Varying a minibinder against a STAS domain-containing protein

The binder covers a patch of helices and neighbouring loops on its target, a STAS domain-containing protein. It is an 83-residue minibinder that meets this surface mainly through its first and fourth helices. All structures and binding outcomes here are computed, not measured.

Target sequence: MTINLPDSPSAPTVDPHWTMSHGDSAFYEIKFTQGTTLNRFLLDEIGSQYCRQNENDRIRVIVHLSGLVDVCPDVAAHLSKAPESTRLALFGNSHVDQVLSGFLMADLSTTKIAKYVTRFDDAIAFLKE

Starting binder: SRRRRVRFVLDGLRSAAEDPSPEYEAIVDRLEDAFDAVDEDDDEGLRRALGANRDEAEDVFAENREAVQLNRRLMNVLFGAAD

Predicted structure:
Amino acid sequence: MTINLPDSPSAPTVDPHWTMSHGDSAFYEIKFTQGTTLNRFLLDEIGSQYCRQNENDRIRVIVHLSGLVDVCPDVAAHLSKAPESTRLALFGNSHVDQVLSGFLMADLSTTKIAKYVTRFDDAIAFLKE
Amino acid sequence: SRRRRVRFVLDGLRSAAEDPSPEYEAIVDRLEDAFDAVDEDDDEGLRRALGANRDEAEDVFAENREAVQLNRRLMNVLFGAAD
């Protein structure tokens, strides 16, 4: 009997680190499972799902920062290559959220692609600009 | 860059205490001064300069939950893997 990492008797369950939904607003919203570290692989996964659900290539989304505990540096580098039409409303309500928004935007040369906001109305206004 | 991420965390630490104690103000001042003294392309100097205050900072920040979380991010930025 080969010793392996323990398997449960049930099939492995993949818990999502994030969800994407279309609420009452005109824009999709991304929320993270508490304790999530955002890296490039999650960012690519989110982008792929967005493209499947949104047939045009313009990305206009509200990102709820609650739930994130860290943002890897490769995310900022990846976001710096986003098309100029991209708008990310980085929605948060704590000093930790504000710092994580800074990590996300660290390599951006302009505030047009992403903005940290603490009010939902400000998120909507940014995405409509 | 690592230096910009450190700056964001230091700004967060400055903001996290609405009515900071003199000890809180002093440690943030010291961290900011150490940060300003390091050249922009000197990550090792940054680790050394900011790491020198590690034990005192942990003690001072212990009473403020957000400061504890922010200090953990600072340590991750300074000493953690780039990816």

Each variant makes one or more replacements in the incumbent, the best binder so far, which is initially the starting design.

Problem. Binder E66, in helix 4, rests against target H95 and hydrogen-bonds to its backbone and side chain. Indicate whether E66K raises, lowers or preserves predicted binding.

Solution. It lowers it greatly, and the binder has no reliable placement. Lysine reverses the charge and cannot accept hydrogen bonds, which probably undoes this attachment.

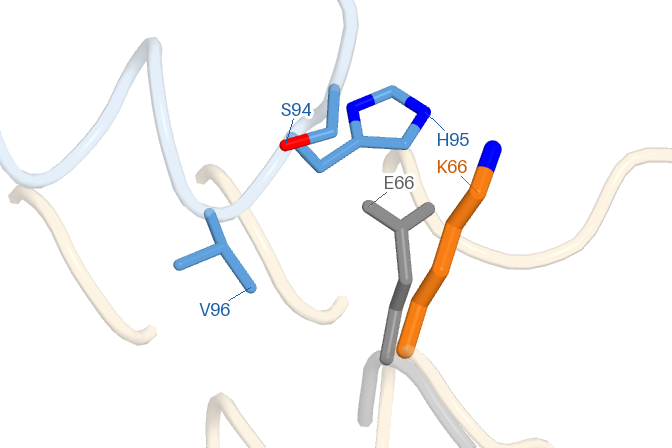
E66K beside target S94, H95 and V96, with the old side chain gray, the new one orange and target residues blue. Throughout, dashed lines are the polar contacts of just the one model drawn; the discussion ignores those that don't recur across predictions.

Problem. Binder R5, in helix 1, lies against target P73 and F103. With R5Q, would the modelled binder hold on more firmly?

Solution. No, far less firmly, and its position becomes uncertain. Glutamine may be too short to span both rings.

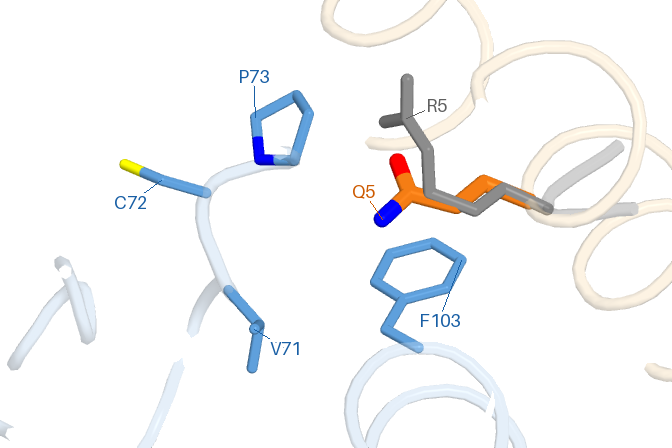
R5Q near target V71, C72, P73 and F103.

Problem. Binder E66 bonds to target H95, while binder N76, also in helix 4, grazes target D70. True or false: E66M with N76A boosts predicted affinity.

Solution. False; it falls sharply, with no dependable pose. Losing the glutamate's hydrogen bonds is a plausible cause, though the two effects cannot be separated.

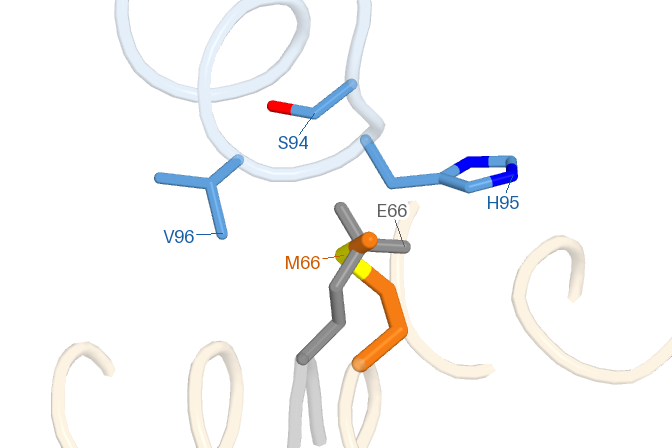
E66M near target S94, H95 and V96.

Problem. The backbone of binder S1, in the opening loop, hydrogen-bonds to target D107, and binder E66 engages target H95. Is S1K with E66M predicted to improve on the incumbent?

Solution. No, it is a large step backward, again without a convincing placement. Suspicion falls on the recurring E66M, although it is not tested alone.

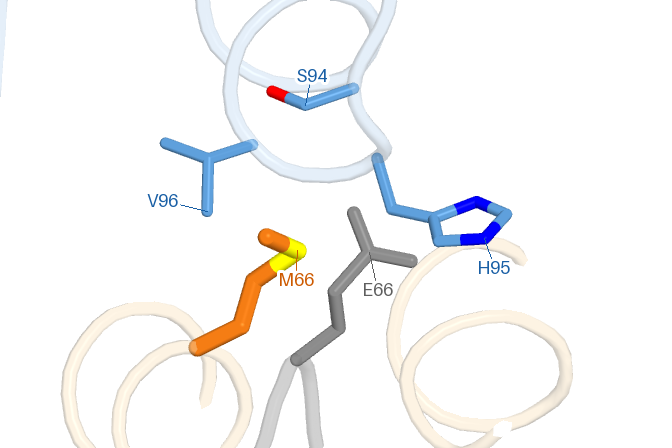
E66M with target S94, H95 and V96.

Problem. Binder F8, in helix 1, covers target G102, F103 and A106. Report the expected binding outcome of F8P.

Solution. Likely much impaired, with no trustworthy pose. Proline removes a broad nonpolar surface and probably distorts the helix.

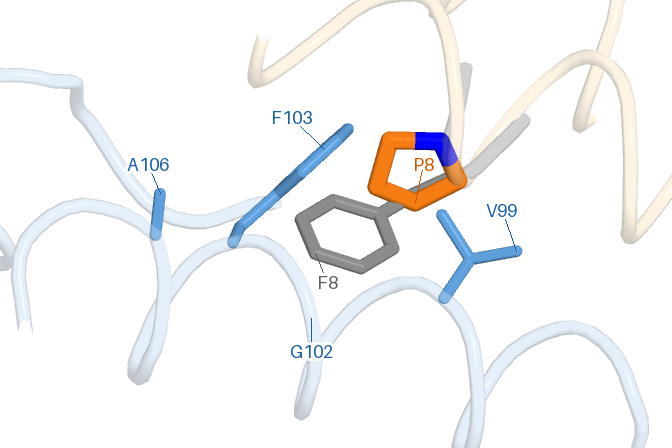
F8P facing target V99, G102, F103 and A106.

Problem. Binder L70, in helix 4, nestles against target H95, V96 and V99. Does L70A raise, lower or preserve computed binding?

Solution. It lowers it severely, leaving the binder's position unresolved. Alanine is presumably too small to fill the space beside the valines.

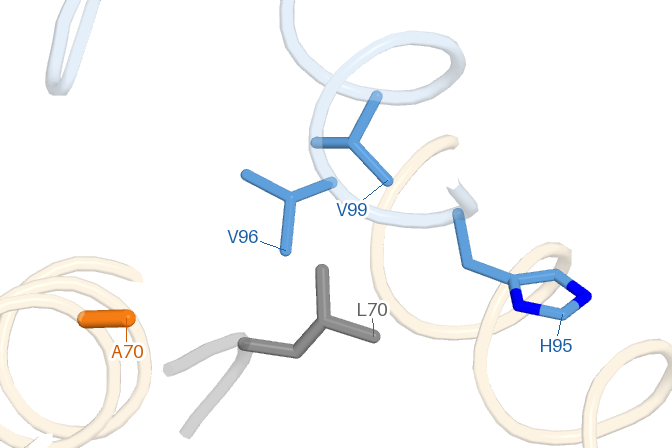
L70A, laid onto the earlier design's pose, near target H95, V96 and V99.

Problem. Binder A16, in helix 1, touches target H95. Would A16L give a firmer predicted hold?

Solution. No, a weaker one. Leucine still meets target H95, but binder E66 stops resting against that histidine, suggesting that extra bulk disturbs the fit.

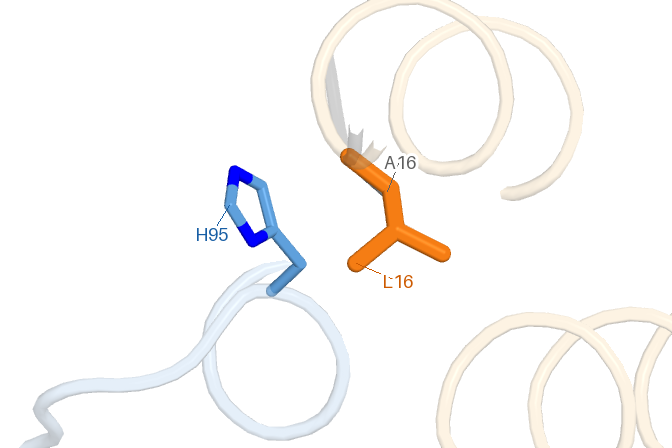
A16L beside target H95.

Problem. Binder R73, in helix 4, hydrogen-bonds to the backbone of target V69. True or false: R73F boosts predicted affinity.

Solution. True, it goes up, and this variant becomes the incumbent. The ring contacts target V69, V96, V99, L100 and F103, and burying that nonpolar patch probably outweighs the lost bond. Binder E66 also gains contact with target V96 and a bond to its backbone, while binder V77 leaves target F103.

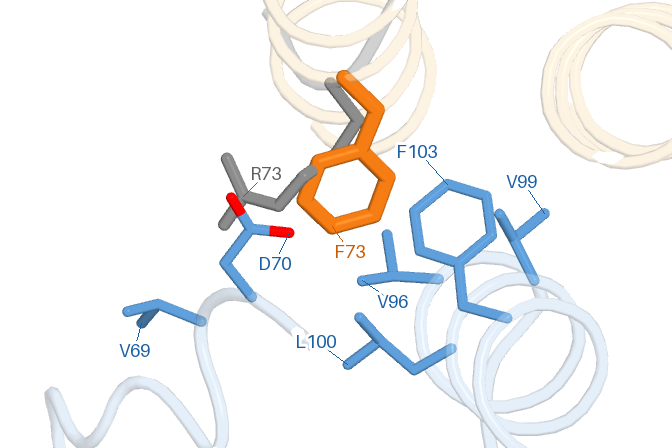
R73F among target V69, V96, V99, L100 and F103.

Problem. Binder G12, in helix 1, only brushes target H95 and V99. Is G12T predicted to be an improvement?

Solution. No, a major setback. Threonine presses against both residues and binder L70 gains contact with target H95, but binder F8 loses target F103 and binder E66 loses target V96. A side chain here may wedge the surfaces apart.

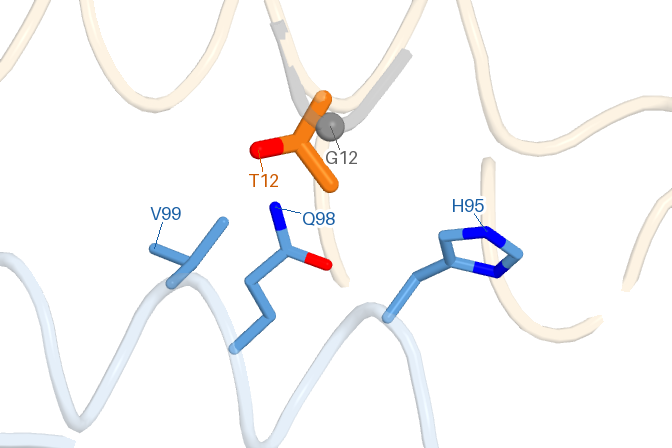
G12T near target H95, Q98 and V99.

Problem. Binder E66 now touches and hydrogen-bonds to both target H95 and V96. Report the expected binding outcome of E66S.

Solution. Likely greatly impaired. Serine just skims target V96 and makes none of those bonds, so polarity without reach seems insufficient.

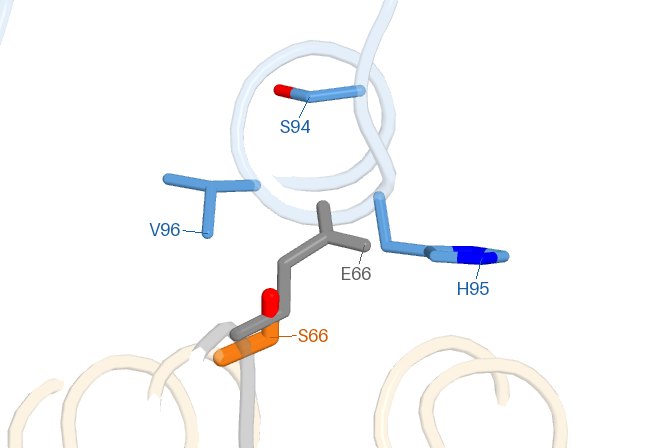
E66S near target S94, H95 and V96.

Problem. Binder G12 lightly touches target H95 and V99, and binder E66 bonds to target H95 and V96. Indicate whether G12R with E66Q raises, lowers or preserves predicted binding.

Solution. It lowers it steeply, and no credible pose emerges. Crowding by arginine, loss of the glutamate's charge, or both could be responsible.

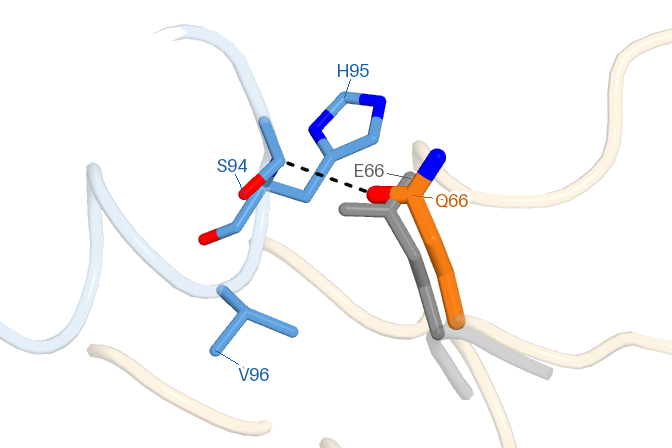
E66Q near target S94, H95 and V96.

Problem. Binder F8 sits over target G102, F103 and A106. With F8M, would the modelled binder hold on more firmly?

Solution. Yes, more firmly, and F8M joins R73F in the incumbent. Methionine touches the same residues, so the contacts do not explain the gain; its flexible chain may simply fit more easily.

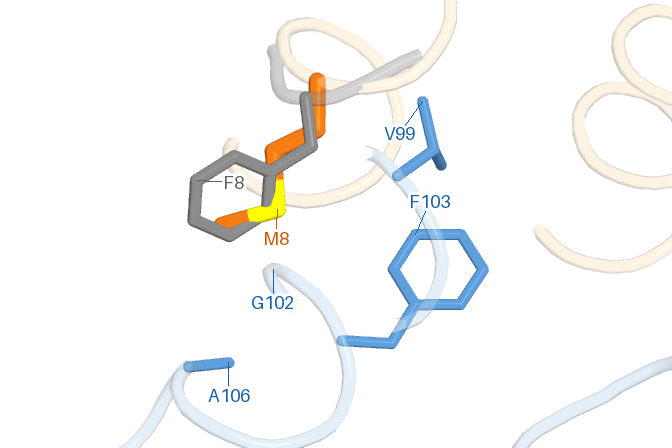
F8M facing target V99, G102, F103 and A106.

Problem. Binder R5 stretches across target P73 and F103. True or false: R5V boosts computed affinity.

Solution. False; it drops substantially. Valine keeps target F103 but misses P73. Binder M8 and V9 both lose target F103, and binder F73 trades target V69 for D70. The long arginine apparently helps seat the wider interface.

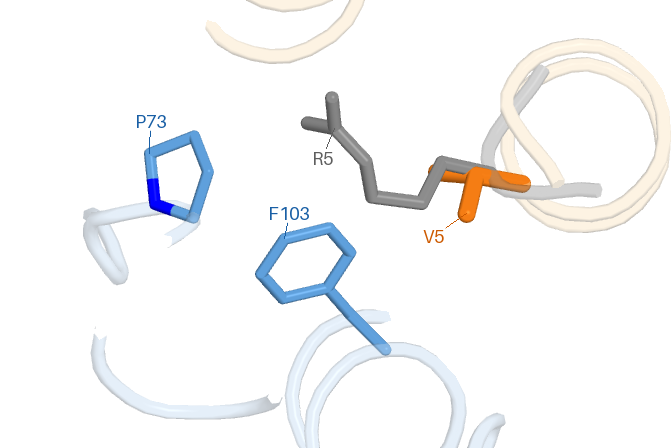
R5V beside target P73 and F103.

Problem. Binder A16 abuts target H95. Is A16H predicted to improve on the incumbent?

Solution. No, it is far worse. The new histidine touches target H95, but the backbone of binder S15 loses its bond to that residue, and binder E66 loses its packing there and its bond to the ring. Crowding is again the likely cause.

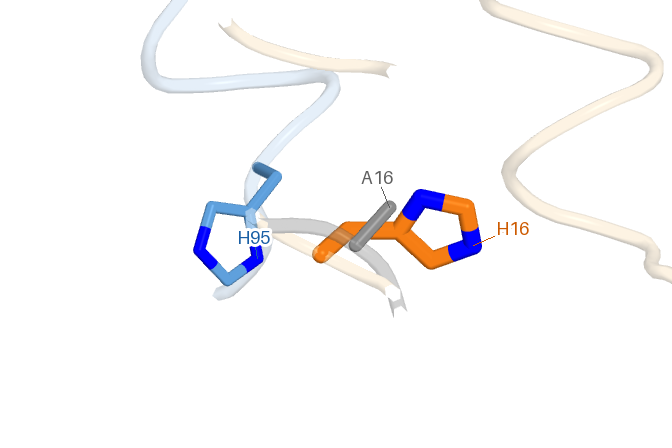
A16H beside target H95.

Problem. Binder F73 lies among target V69, V96, V99, L100 and F103. Report the expected binding outcome of F73R.

Solution. Likely impaired. Arginine touches target V69 and bonds to its backbone but abandons the other nonpolar partners, and binder E66 no longer leans on target V96. A new salt bridge from binder R4 to target D107 apparently cannot compensate.

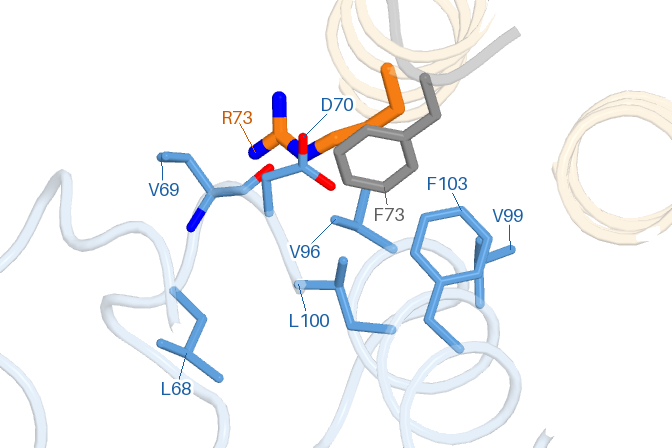
F73R among target V69, V96, V99, L100 and F103.

Problem. Binder R5 contacts target P73 and F103, and binder L70 contacts target V96 and V99. Does R5T with L70Y raise, lower or preserve predicted binding?

Solution. It lowers it greatly, leaving the placement in doubt. Threonine may be too short and tyrosine too large, but neither is isolated.

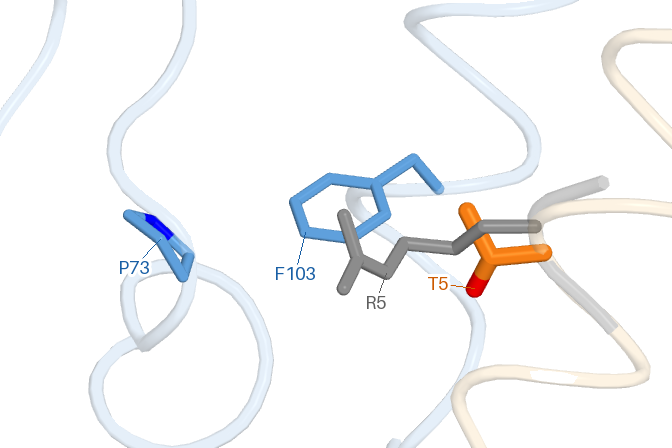
R5T beside target P73 and F103.

Problem. Binder M8 meets target G102, F103 and A106, while binder Q69, in helix 4, rests on target V96. Would M8I with Q69E give a firmer predicted hold?

Solution. Yes, and both enter the incumbent. Isoleucine contacts target V99, G102 and F103, while the new glutamate scarcely reaches target V96. The branched side chain may suit this surface, but either replacement could supply the gain.

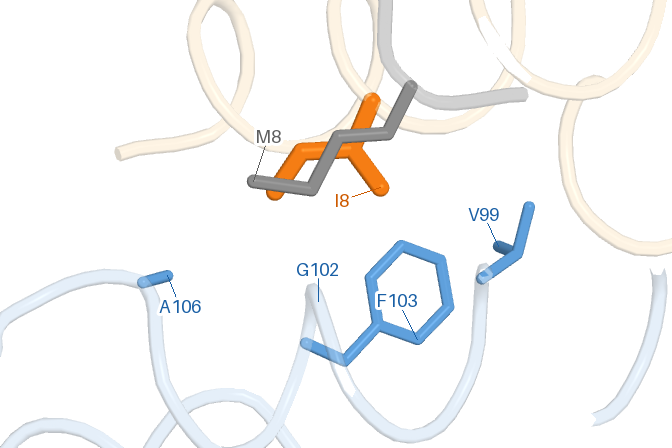
M8I facing target V99, G102, F103 and A106.

Problem. Binder F73 touches target V69, V96, V99, L100 and F103. True or false: F73W boosts predicted affinity.

Solution. False; it goes down sharply. Tryptophan keeps every partner and adds target D70, so lost contacts are not the explanation. The larger ring may overfill the site.

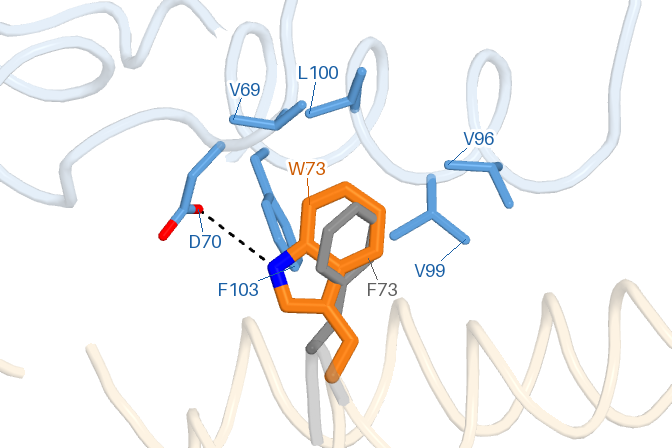
F73W among target V69, D70, V96, V99, L100 and F103.

Problem. Binder I8 fits against target V99, G102 and F103. Is I8W predicted to be an improvement?

Solution. No, a large step backward. Tryptophan retains only target G102, probably because it is too bulky to settle between the helices.

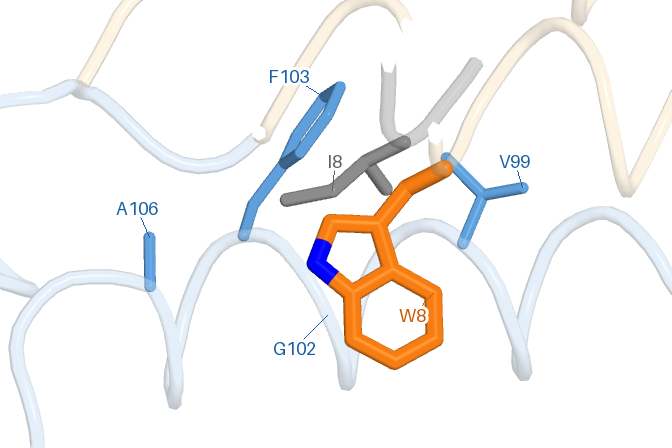
I8W facing target V99, G102, F103 and A106.

The best design carries F8I, Q69E and R73F relative to the start. It is predicted to bind far better, with a confidently modelled interface.

Final binder: SRRRRVRIVLDGLRSAAEDPSPEYEAIVDRLEDAFDAVDEDDDEGLRRALGANRDEAEDVFAENREAVELNRFLMNVLFGAAD

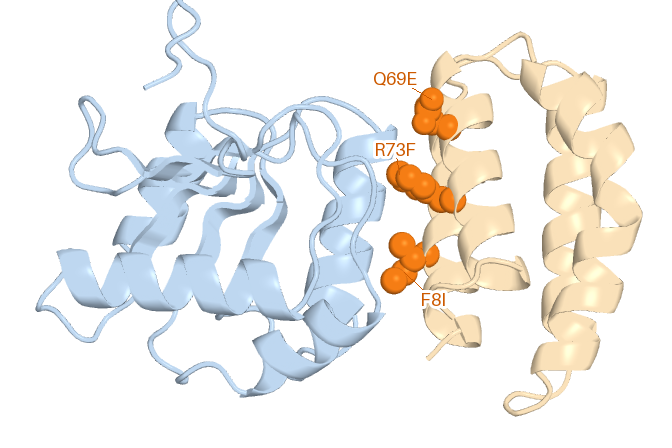
The whole final complex, with the target pale blue, the binder pale orange and the side chains that differ from the start as orange spheres.

The predictions favor a binder that covers the target's nonpolar patch around V96, V99 and F103 with well-sized side chains. On the binder, that means phenylalanine at 73, leucine at 70, and methionine or isoleucine at 8, the latter tested only alongside Q69E. Binder R5 supplies a long side chain across target P73 and F103 and, in the final model, bonds to the backbone of target V71. Binder R4 and V9, never varied, meet target A106 and F103 respectively.

Around target H95, the predictions favor keeping binder E66 for its hydrogen bonds and leaving binder G12 and A16 small. They disfavor shortening binder residues 5, 66 or 70, reversing the charge at 66, putting proline at 8, and putting tryptophan at 8 or 73. Touching more of this target does not by itself improve predicted binding.